Scientist: The binder covers a patch of aromatic side chains, edged with arginines and polar groups, on a C-type lectin domain-containing protein from Diabrotica.

The target sequence is MNCKIVLLWFMCYICSVHLQKQSDSAFVSPILQTNRRGPNWLTHKGKTYYINNVFRTNFYRSLQFCRQQGMHLLSLKNQEESDLIKNHIETNAGFKHRGYFTSGVNLVGDDQWIWLSTGLDMTYTNWYPGEPSGKSSSNVTENCMEIREWGGFTWNDLNCQLEAYFICESARECQRV

The starting minibinder is MKTYQELFKEKMKSFEKFVIEFAKTDDEGAKRMFEKIREYMSLKVKSEEEYEKLLNEFNGFFLKFLEALQ

Structure prediction before any mutation:
């Protein structure tokens, strides 16, 4: 008996069942793509952002909301992406004077910031001068990150339980024809 | 320059738009949220302090609505 062929069948079956489960969930999830219009939505180079200016919530609920929409809490890759989102926010009055959670967290060690949504270290940064303030030994509980529109789209660390707005980005999914 | 009354009404309209966009499958929760939105739209808002207080109160109701969606 060819054990290699049997193993390939099991792996294909498991992958097929897993894809079928994801497909069943996904057939429910693309529910809002036809309604993705207006200033809360930004599309650039096939990537979609949801910029929440409606309700404030903590980091964990922001993360949960984005994932339930088939999206991820934002991970800023570079200055070009930051400027794209900044310009959109600055041209829409209802988005000014707000802080926005991203997936940026300092949960792995001293001053080691990662994008939780990707698991990658931050390479691009745009901290407000003097941030992150994790050097203060008193009440060091600021393990999350918000982008502050009023600070020129610079970053501030804050407690993950504080409430702010947030930005979701589309997940990269396998495209089907 | 917009008054706090105008800003608050615009904020309530933003919540309404959200409910329409995201809560299509929950008619009872959405109905209650629309009623709550209309109630808050009728309130007088004269200052930044009142704006923030009322917005925090409404946000609390809204987060409970979101839990039913999630």
């Amino acid at each position: 008996m060819n054990c290699k062929i049997v193993l390939l069948w099991f792996m294909c079956y498991i992958c097929s069942v897993h894809l079928q489960k994801q497909s069943d969930s996904a057939f429910v999830s693309p529910i809002l793509q036809t309604n993705r219009r207006g200033p809360n939505w930004l599309t650039h180079k096939g990537k979609t952002y949801y910029i929440n200016n409606v309700f404030r919530t903590n980091f964990y609920r922001s993360l949960q909301f984005c994932r339930q929409q088939g999206m991820h809490l934002l991970s800023l890759k570079n200055q070009e992406e930051s400027d794209l989102i900044k310009n959109h926010i600055e041209t829409n009055a209802g988005f000014k004077h707000r802080g926005y959670f991203t997936s940026g967290v300092n949960l792995v060690g001293d001053d080691q910031w990662i994008w939780l949504s990707t698991g990658l270290d931050m390479t691009y940064t745009n901290w407000y001068p003097g941030e992150p303030s994790g050097k203060s030994s008193s009440n060091v509980t600021e393990n999350c990150m918000e982008i502050r529109e009023w600070g020129g789209f610079t970053w501030n660390d804050l407690n993950c339980q504080l409430e702010a707005y947030f930005i979701c980005e589309s997940a990269r999914e396998c495209q089907r024809v | 320059m917009k008054t706090y009354q105008e800003l608050f009404k615009e904020k309530m309209k933003s919540f309404e738009k959200f409910v329409i966009e995201f809560a299509k499958t929950d008619d009872e929760g959405a109905k209650r949220m629309f009623e709550k939105i209309r109630e808050y739209m009728s309130l007088k808002v004269k200052s930044e302090e009142e704006y923030e207080k009322l917005l925090n109160e409404f946000n609390g109701f809204f987060l409970k609505f979101l839990e039913a969606l999630q």

Colleague: Its first and third helices lie against that patch. All structures and binding changes here are computed, with none confirmed by measurement.

Scientist: Binder Q70, the last residue, hydrogen-bonds to and rests against target Q68. Does Q70W favour or disfavour binding?

Colleague: It strongly disfavours predicted binding, and no reliable pose emerges. Tryptophan may be too bulky to replace a flexible amide at this polar edge.

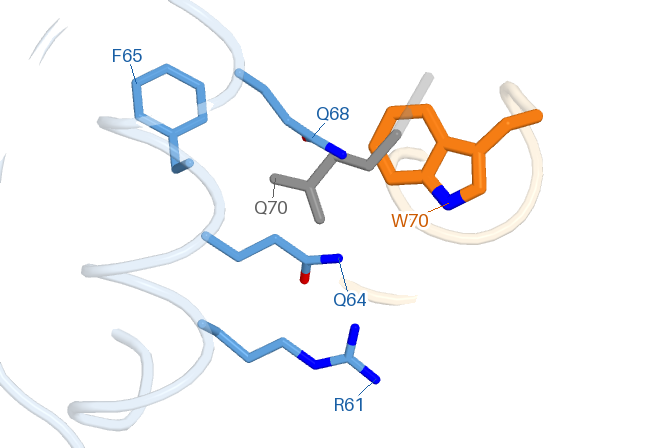
Q70W overlaid on the earlier pose near target R61, Q64, F65 and Q68, with the old side chain gray, the new one orange and target residues blue. Here and below, any dashes link polar atoms that lie close in one sampled model; a bond that most other predictions lack is treated as absent in the text.

Scientist: Binder E52, in the third helix, only grazes target R56. Does E52D leave affinity intact?

Colleague: Predicted affinity actually increases, so this becomes the working design. The shorter aspartate makes no lasting target contact and the pose shifts; the contacts don't explain the gain.

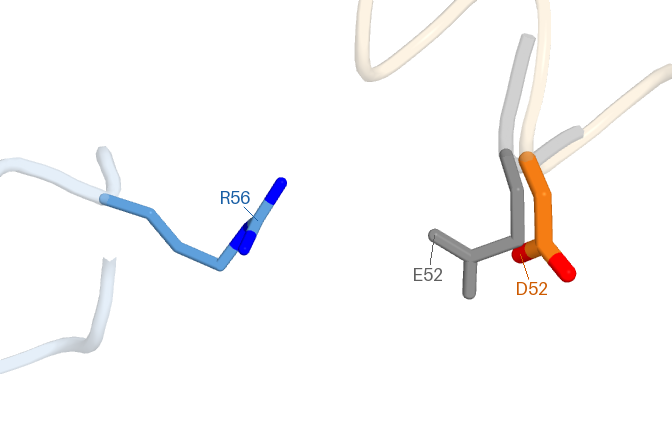
E52D beside target R56.

Scientist: Binder F15, in the first helix, sits against target V54 and F55. Might F15Y bind more poorly?

Colleague: Yes, much poorer binding is expected. Tyrosine touches the same residues, so the cause is unclear, though its hydroxyl may be costly to bury on a hydrophobic surface.

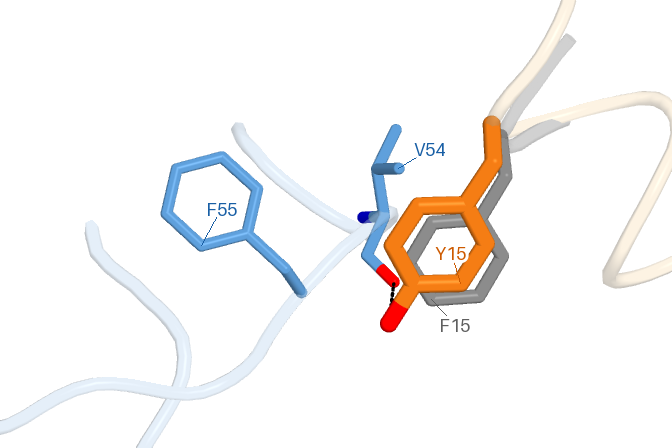
F15Y with target V54 and F55.

Scientist: Binder K17, in the first helix, brushes target R37, G38 and P39, while binder N56, in the third, hydrogen-bonds to target R56. Does K17R+N56D leave binding unchanged?

Colleague: No, predicted binding goes up, and both mutations join the working design. R17 has no persistent target contact, while D56 forms a salt bridge with target R56. That charge pairing is a plausible cause, but neither mutation appears alone.

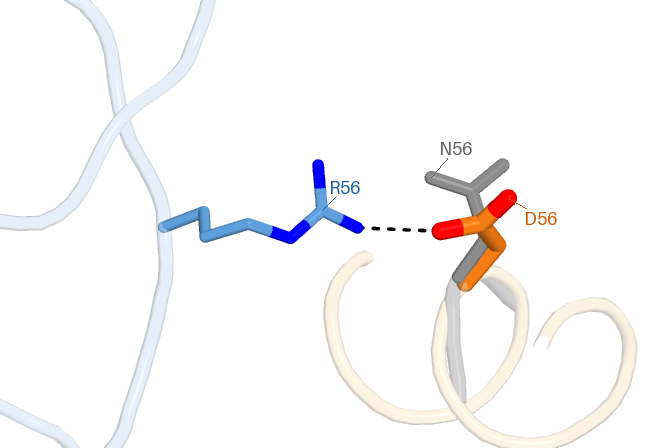
N56D with target R56.

Scientist: Binder K11, in the first helix, hydrogen-bonds to the backbone of target N53 and V54, near the like charge of R98. Binder N59, in the third, touches target F55 and hydrogen-bonds to the R56 backbone. What does K11V+N59L do?

Colleague: It sharply weakens modelled binding and leaves the pose uncertain. Neither new side chain can hydrogen-bond, which may matter, but this candidate can't apportion the blame.

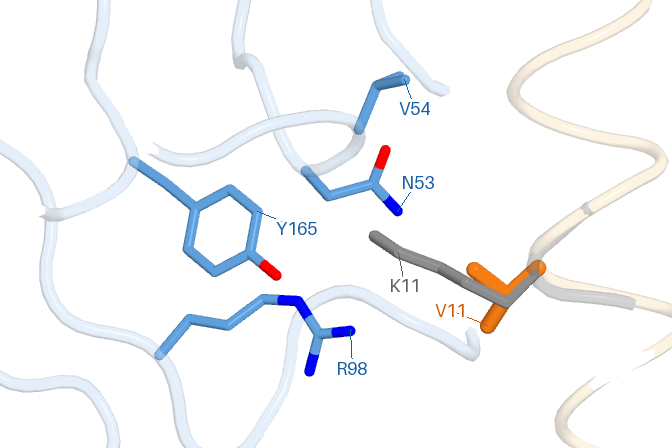
K11V overlaid on the earlier pose near target N53, V54, R98 and Y165.

Scientist: Binder F22, in the first helix, nestles against target Y50, F65 and Q69. Does F22L improve binding?

Colleague: No, it is predicted to bind far worse, with no dependable placement. Leucine is hydrophobic too, but probably lacks the reach and flat face to fit those aromatic neighbours.

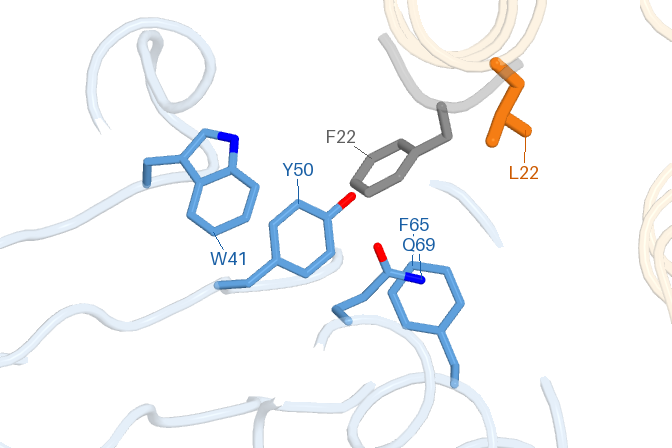
F22L overlaid on the earlier pose near target W41, Y50, F65 and Q69.

Scientist: Binder M41, in the second helix, makes no regular target contact. Does M41A help or hinder?

Colleague: Neither, in the predictions. Alanine also stays clear of the target, which probably explains the indifference. The working design keeps methionine.

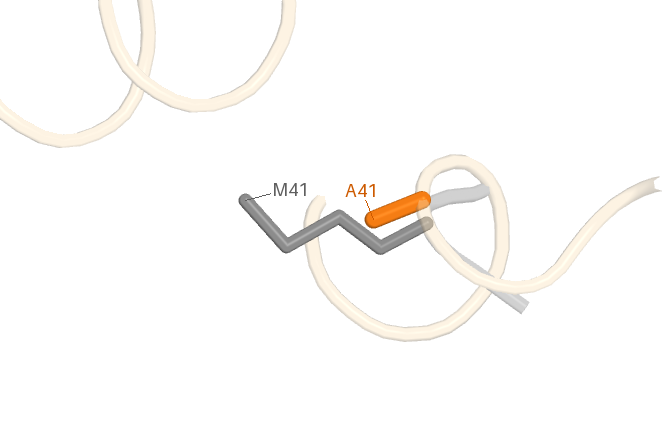
M41A, with no target residue close enough to draw.

Scientist: Binder E21, in the first helix, lies against target W41 and hydrogen-bonds to it. Does affinity survive E21Q?

Colleague: No, predicted affinity drops steeply. Glutamine keeps a hydrogen bond to W41, touches target N35, and bonds to the backbone of N35 and R37. Those additions don't explain a loss; perhaps the negative charge matters beside this arginine-bearing loop.

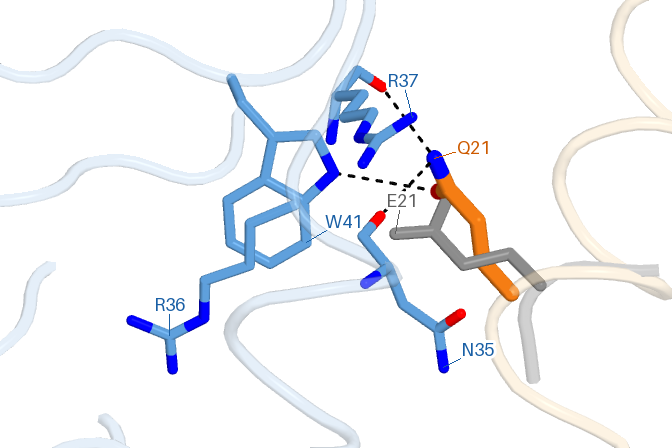
E21Q with target N35, R36, R37 and W41.

Scientist: Back to binder K11, with its bonds to the target's N53 and V54 backbone. Would K11L be expected to bind more poorly?

Colleague: Yes, far more poorly, and the model cannot settle on a pose. Leucine removes the repulsion from target R98 but also the hydrogen bonding, suggesting that the exposed backbone needs a polar partner.

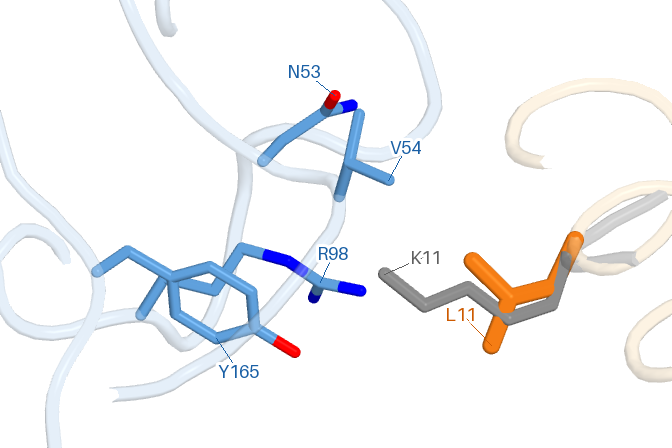
K11L overlaid on the earlier pose near target N53, V54, R98 and Y165.

Scientist: Starting from that same lysine, bonded to the backbone and close to target R98, does K11H leave binding unchanged?

Colleague: No, computed binding rises, and H11 enters the working design. Histidine keeps the backbone bonds, hydrogen-bonds to R98 and rests against target Y165, although binder E67 loses some packing with target R61. Being mostly neutral, histidine likely eases the repulsion while supplying the hydrogen bonds that valine and leucine cannot.

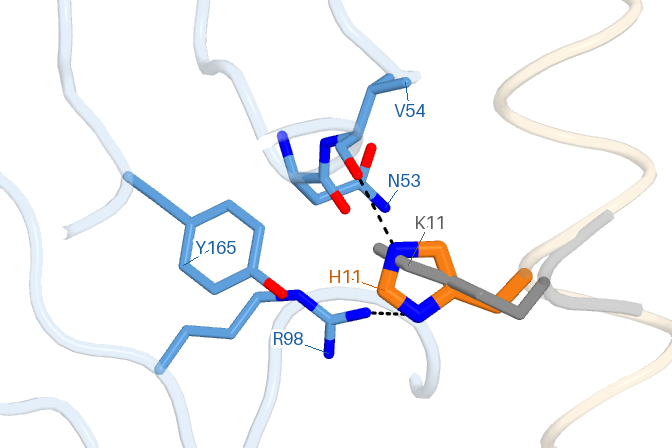
K11H with target N53, V54, R98 and Y165.

Scientist: Binder Y4, in the first helix, has no stable target contact, while binder F62, in the third, presses against target F55. What does Y4M+F62L do?

Colleague: It greatly weakens predicted binding, and no convincing complex forms. Losing the ring against F55 is the natural suspect, but Y4 could support the binder's fold, and the effects aren't separated.

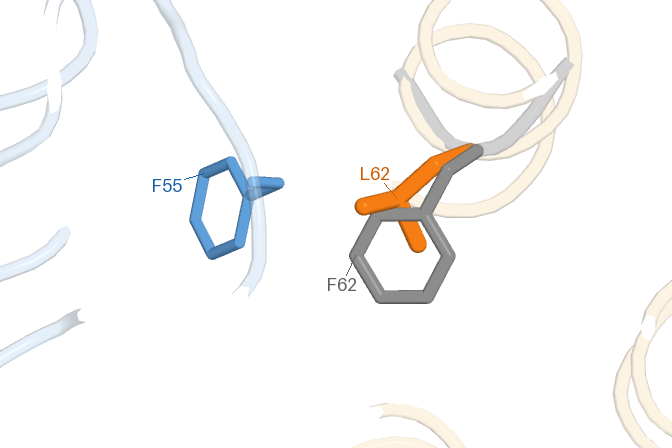
F62L overlaid on the earlier pose near target F55.

Scientist: Binder E21 still has its hydrogen bond and packing with target W41. Does E21L make for better binding?

Colleague: No, the prediction is worse. Leucine gives up W41 and only skims target I31 and N35, while binder F22 loses its contact with target Y50. A nonpolar side chain seems unable to secure this end of the helix.

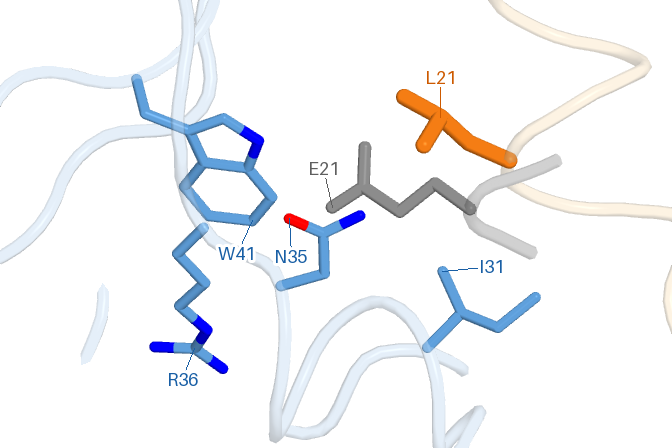
E21L with target I31, N35, R36 and W41.

Scientist: Binder A23, in a loop, and L54, in the third helix, both lack consistent target contacts. Is A23F+L54K favourable or unfavourable?

Colleague: Neither; predicted binding is about the same, and the pair isn't carried forward. F23 just brushes target L32 and K54 stays out of contact, so both appear peripheral.

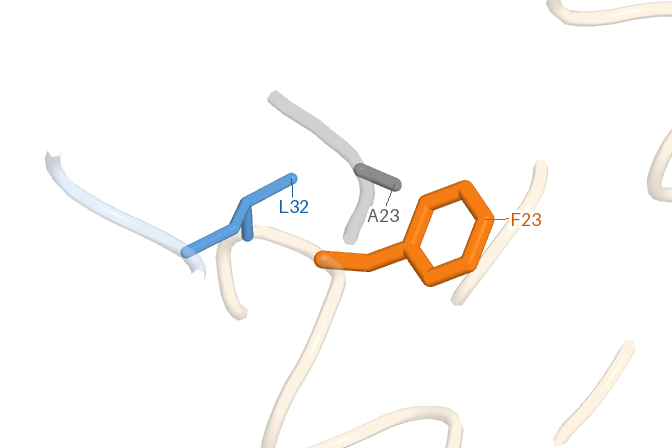
A23F with target L32.

Scientist: Does E21Y, putting a ring in place of the binder glutamate bonded to target W41, leave affinity intact?

Colleague: No, modelled affinity falls a long way. Tyrosine lies against target I31 and W41, but the hydrogen bond is gone. Glutamine, leucine and tyrosine all lack the carboxylate, which suggests that this group matters more than packing alone.

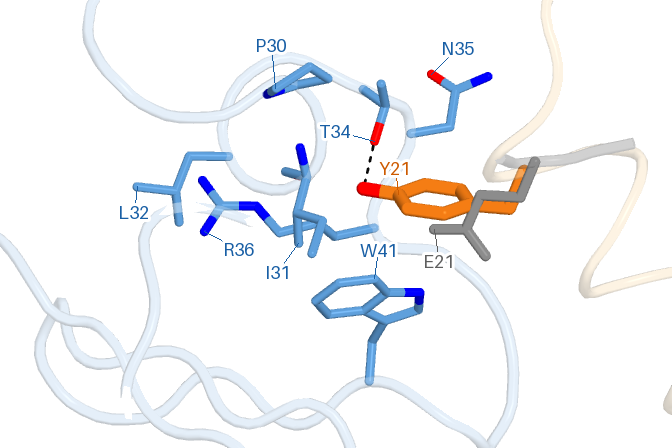
E21Y with target P30, I31, L32, T34, N35, R36 and W41.

Scientist: Binder L66, in the third helix, leans on target F55. Might L66K bind more poorly?

Colleague: Yes, far weaker binding is expected, with no trustworthy pose. Lysine probably brings a charge into a hydrophobic cluster where nothing can compensate for it.

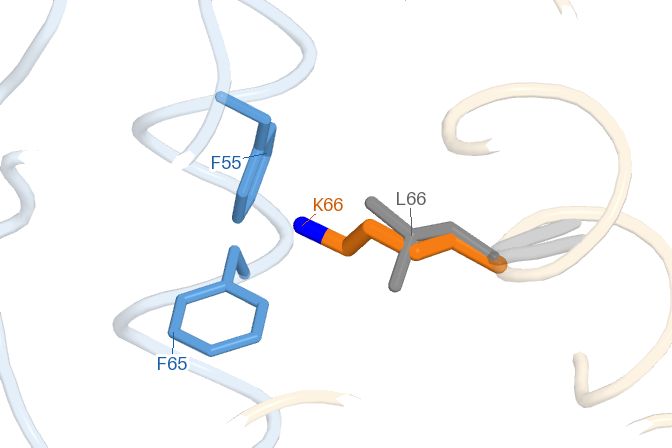
L66K overlaid on the earlier pose near target F55 and F65.

Scientist: Binder N59 now rests against target R56 and hydrogen-bonds to its backbone. Does N59D leave binding unchanged?

Colleague: No, predicted binding goes down sharply, and the placement becomes unreliable. An acid near arginine sounds attractive, but the bond here is to backbone. Aspartate, like leucine, lacks the amide that may donate it, and nearby target E163 could repel the charge.

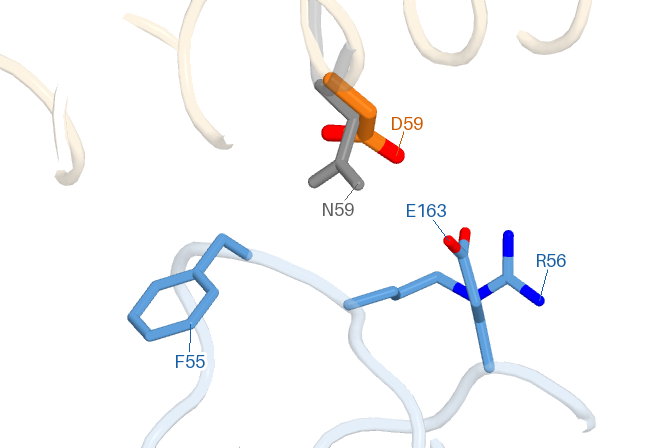
N59D overlaid on the earlier pose near target F55, R56 and E163.

Scientist: Which design is best overall?

Colleague: The one carrying K11H+K17R+E52D+N56D. It is predicted to bind far better than the start, with a confidently modelled interface.

Its sequence is MKTYQELFKEHMKSFERFVIEFAKTDDEGAKRMFEKIREYMSLKVKSEEEYDKLLDEFNGFFLKFLEALQ

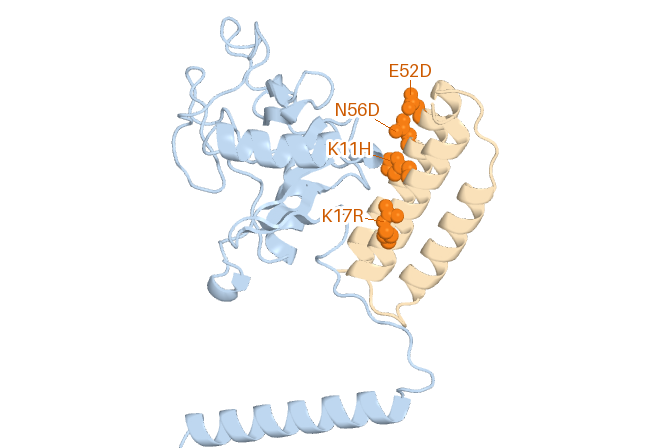
The final complex, with the target pale blue, the binder pale orange and side chains that differ from the start as orange spheres.

Scientist: So what does this target want from a binder?

Colleague: The predictions favour a hydrophobic centre. Binder F15, F18, F62, L63 and L66 gather around target F55, with F15 also reaching V54 and F18 reaching F65, while binder F22 meets target Y50, F65 and Q69. Adding a hydroxyl at 15, a charge at 66 or a smaller side chain at 22 is disfavoured.

Around that centre, they favour closely matched polar groups: histidine at binder position 11 for the target's N53 and V54 backbone and R98, glutamate at 21 for W41, asparagine at 59 for the R56 backbone, and glutamine rather than tryptophan at 70 for Q68. Binder D56 and E67 form salt bridges with target R56 and R61, though neither's contribution is isolated, and aspartate at 52 is preferred for unclear reasons. The models argue against aliphatic side chains at 11, giving up the carboxylate at 21, and adding an acid at 59 simply because an arginine is near.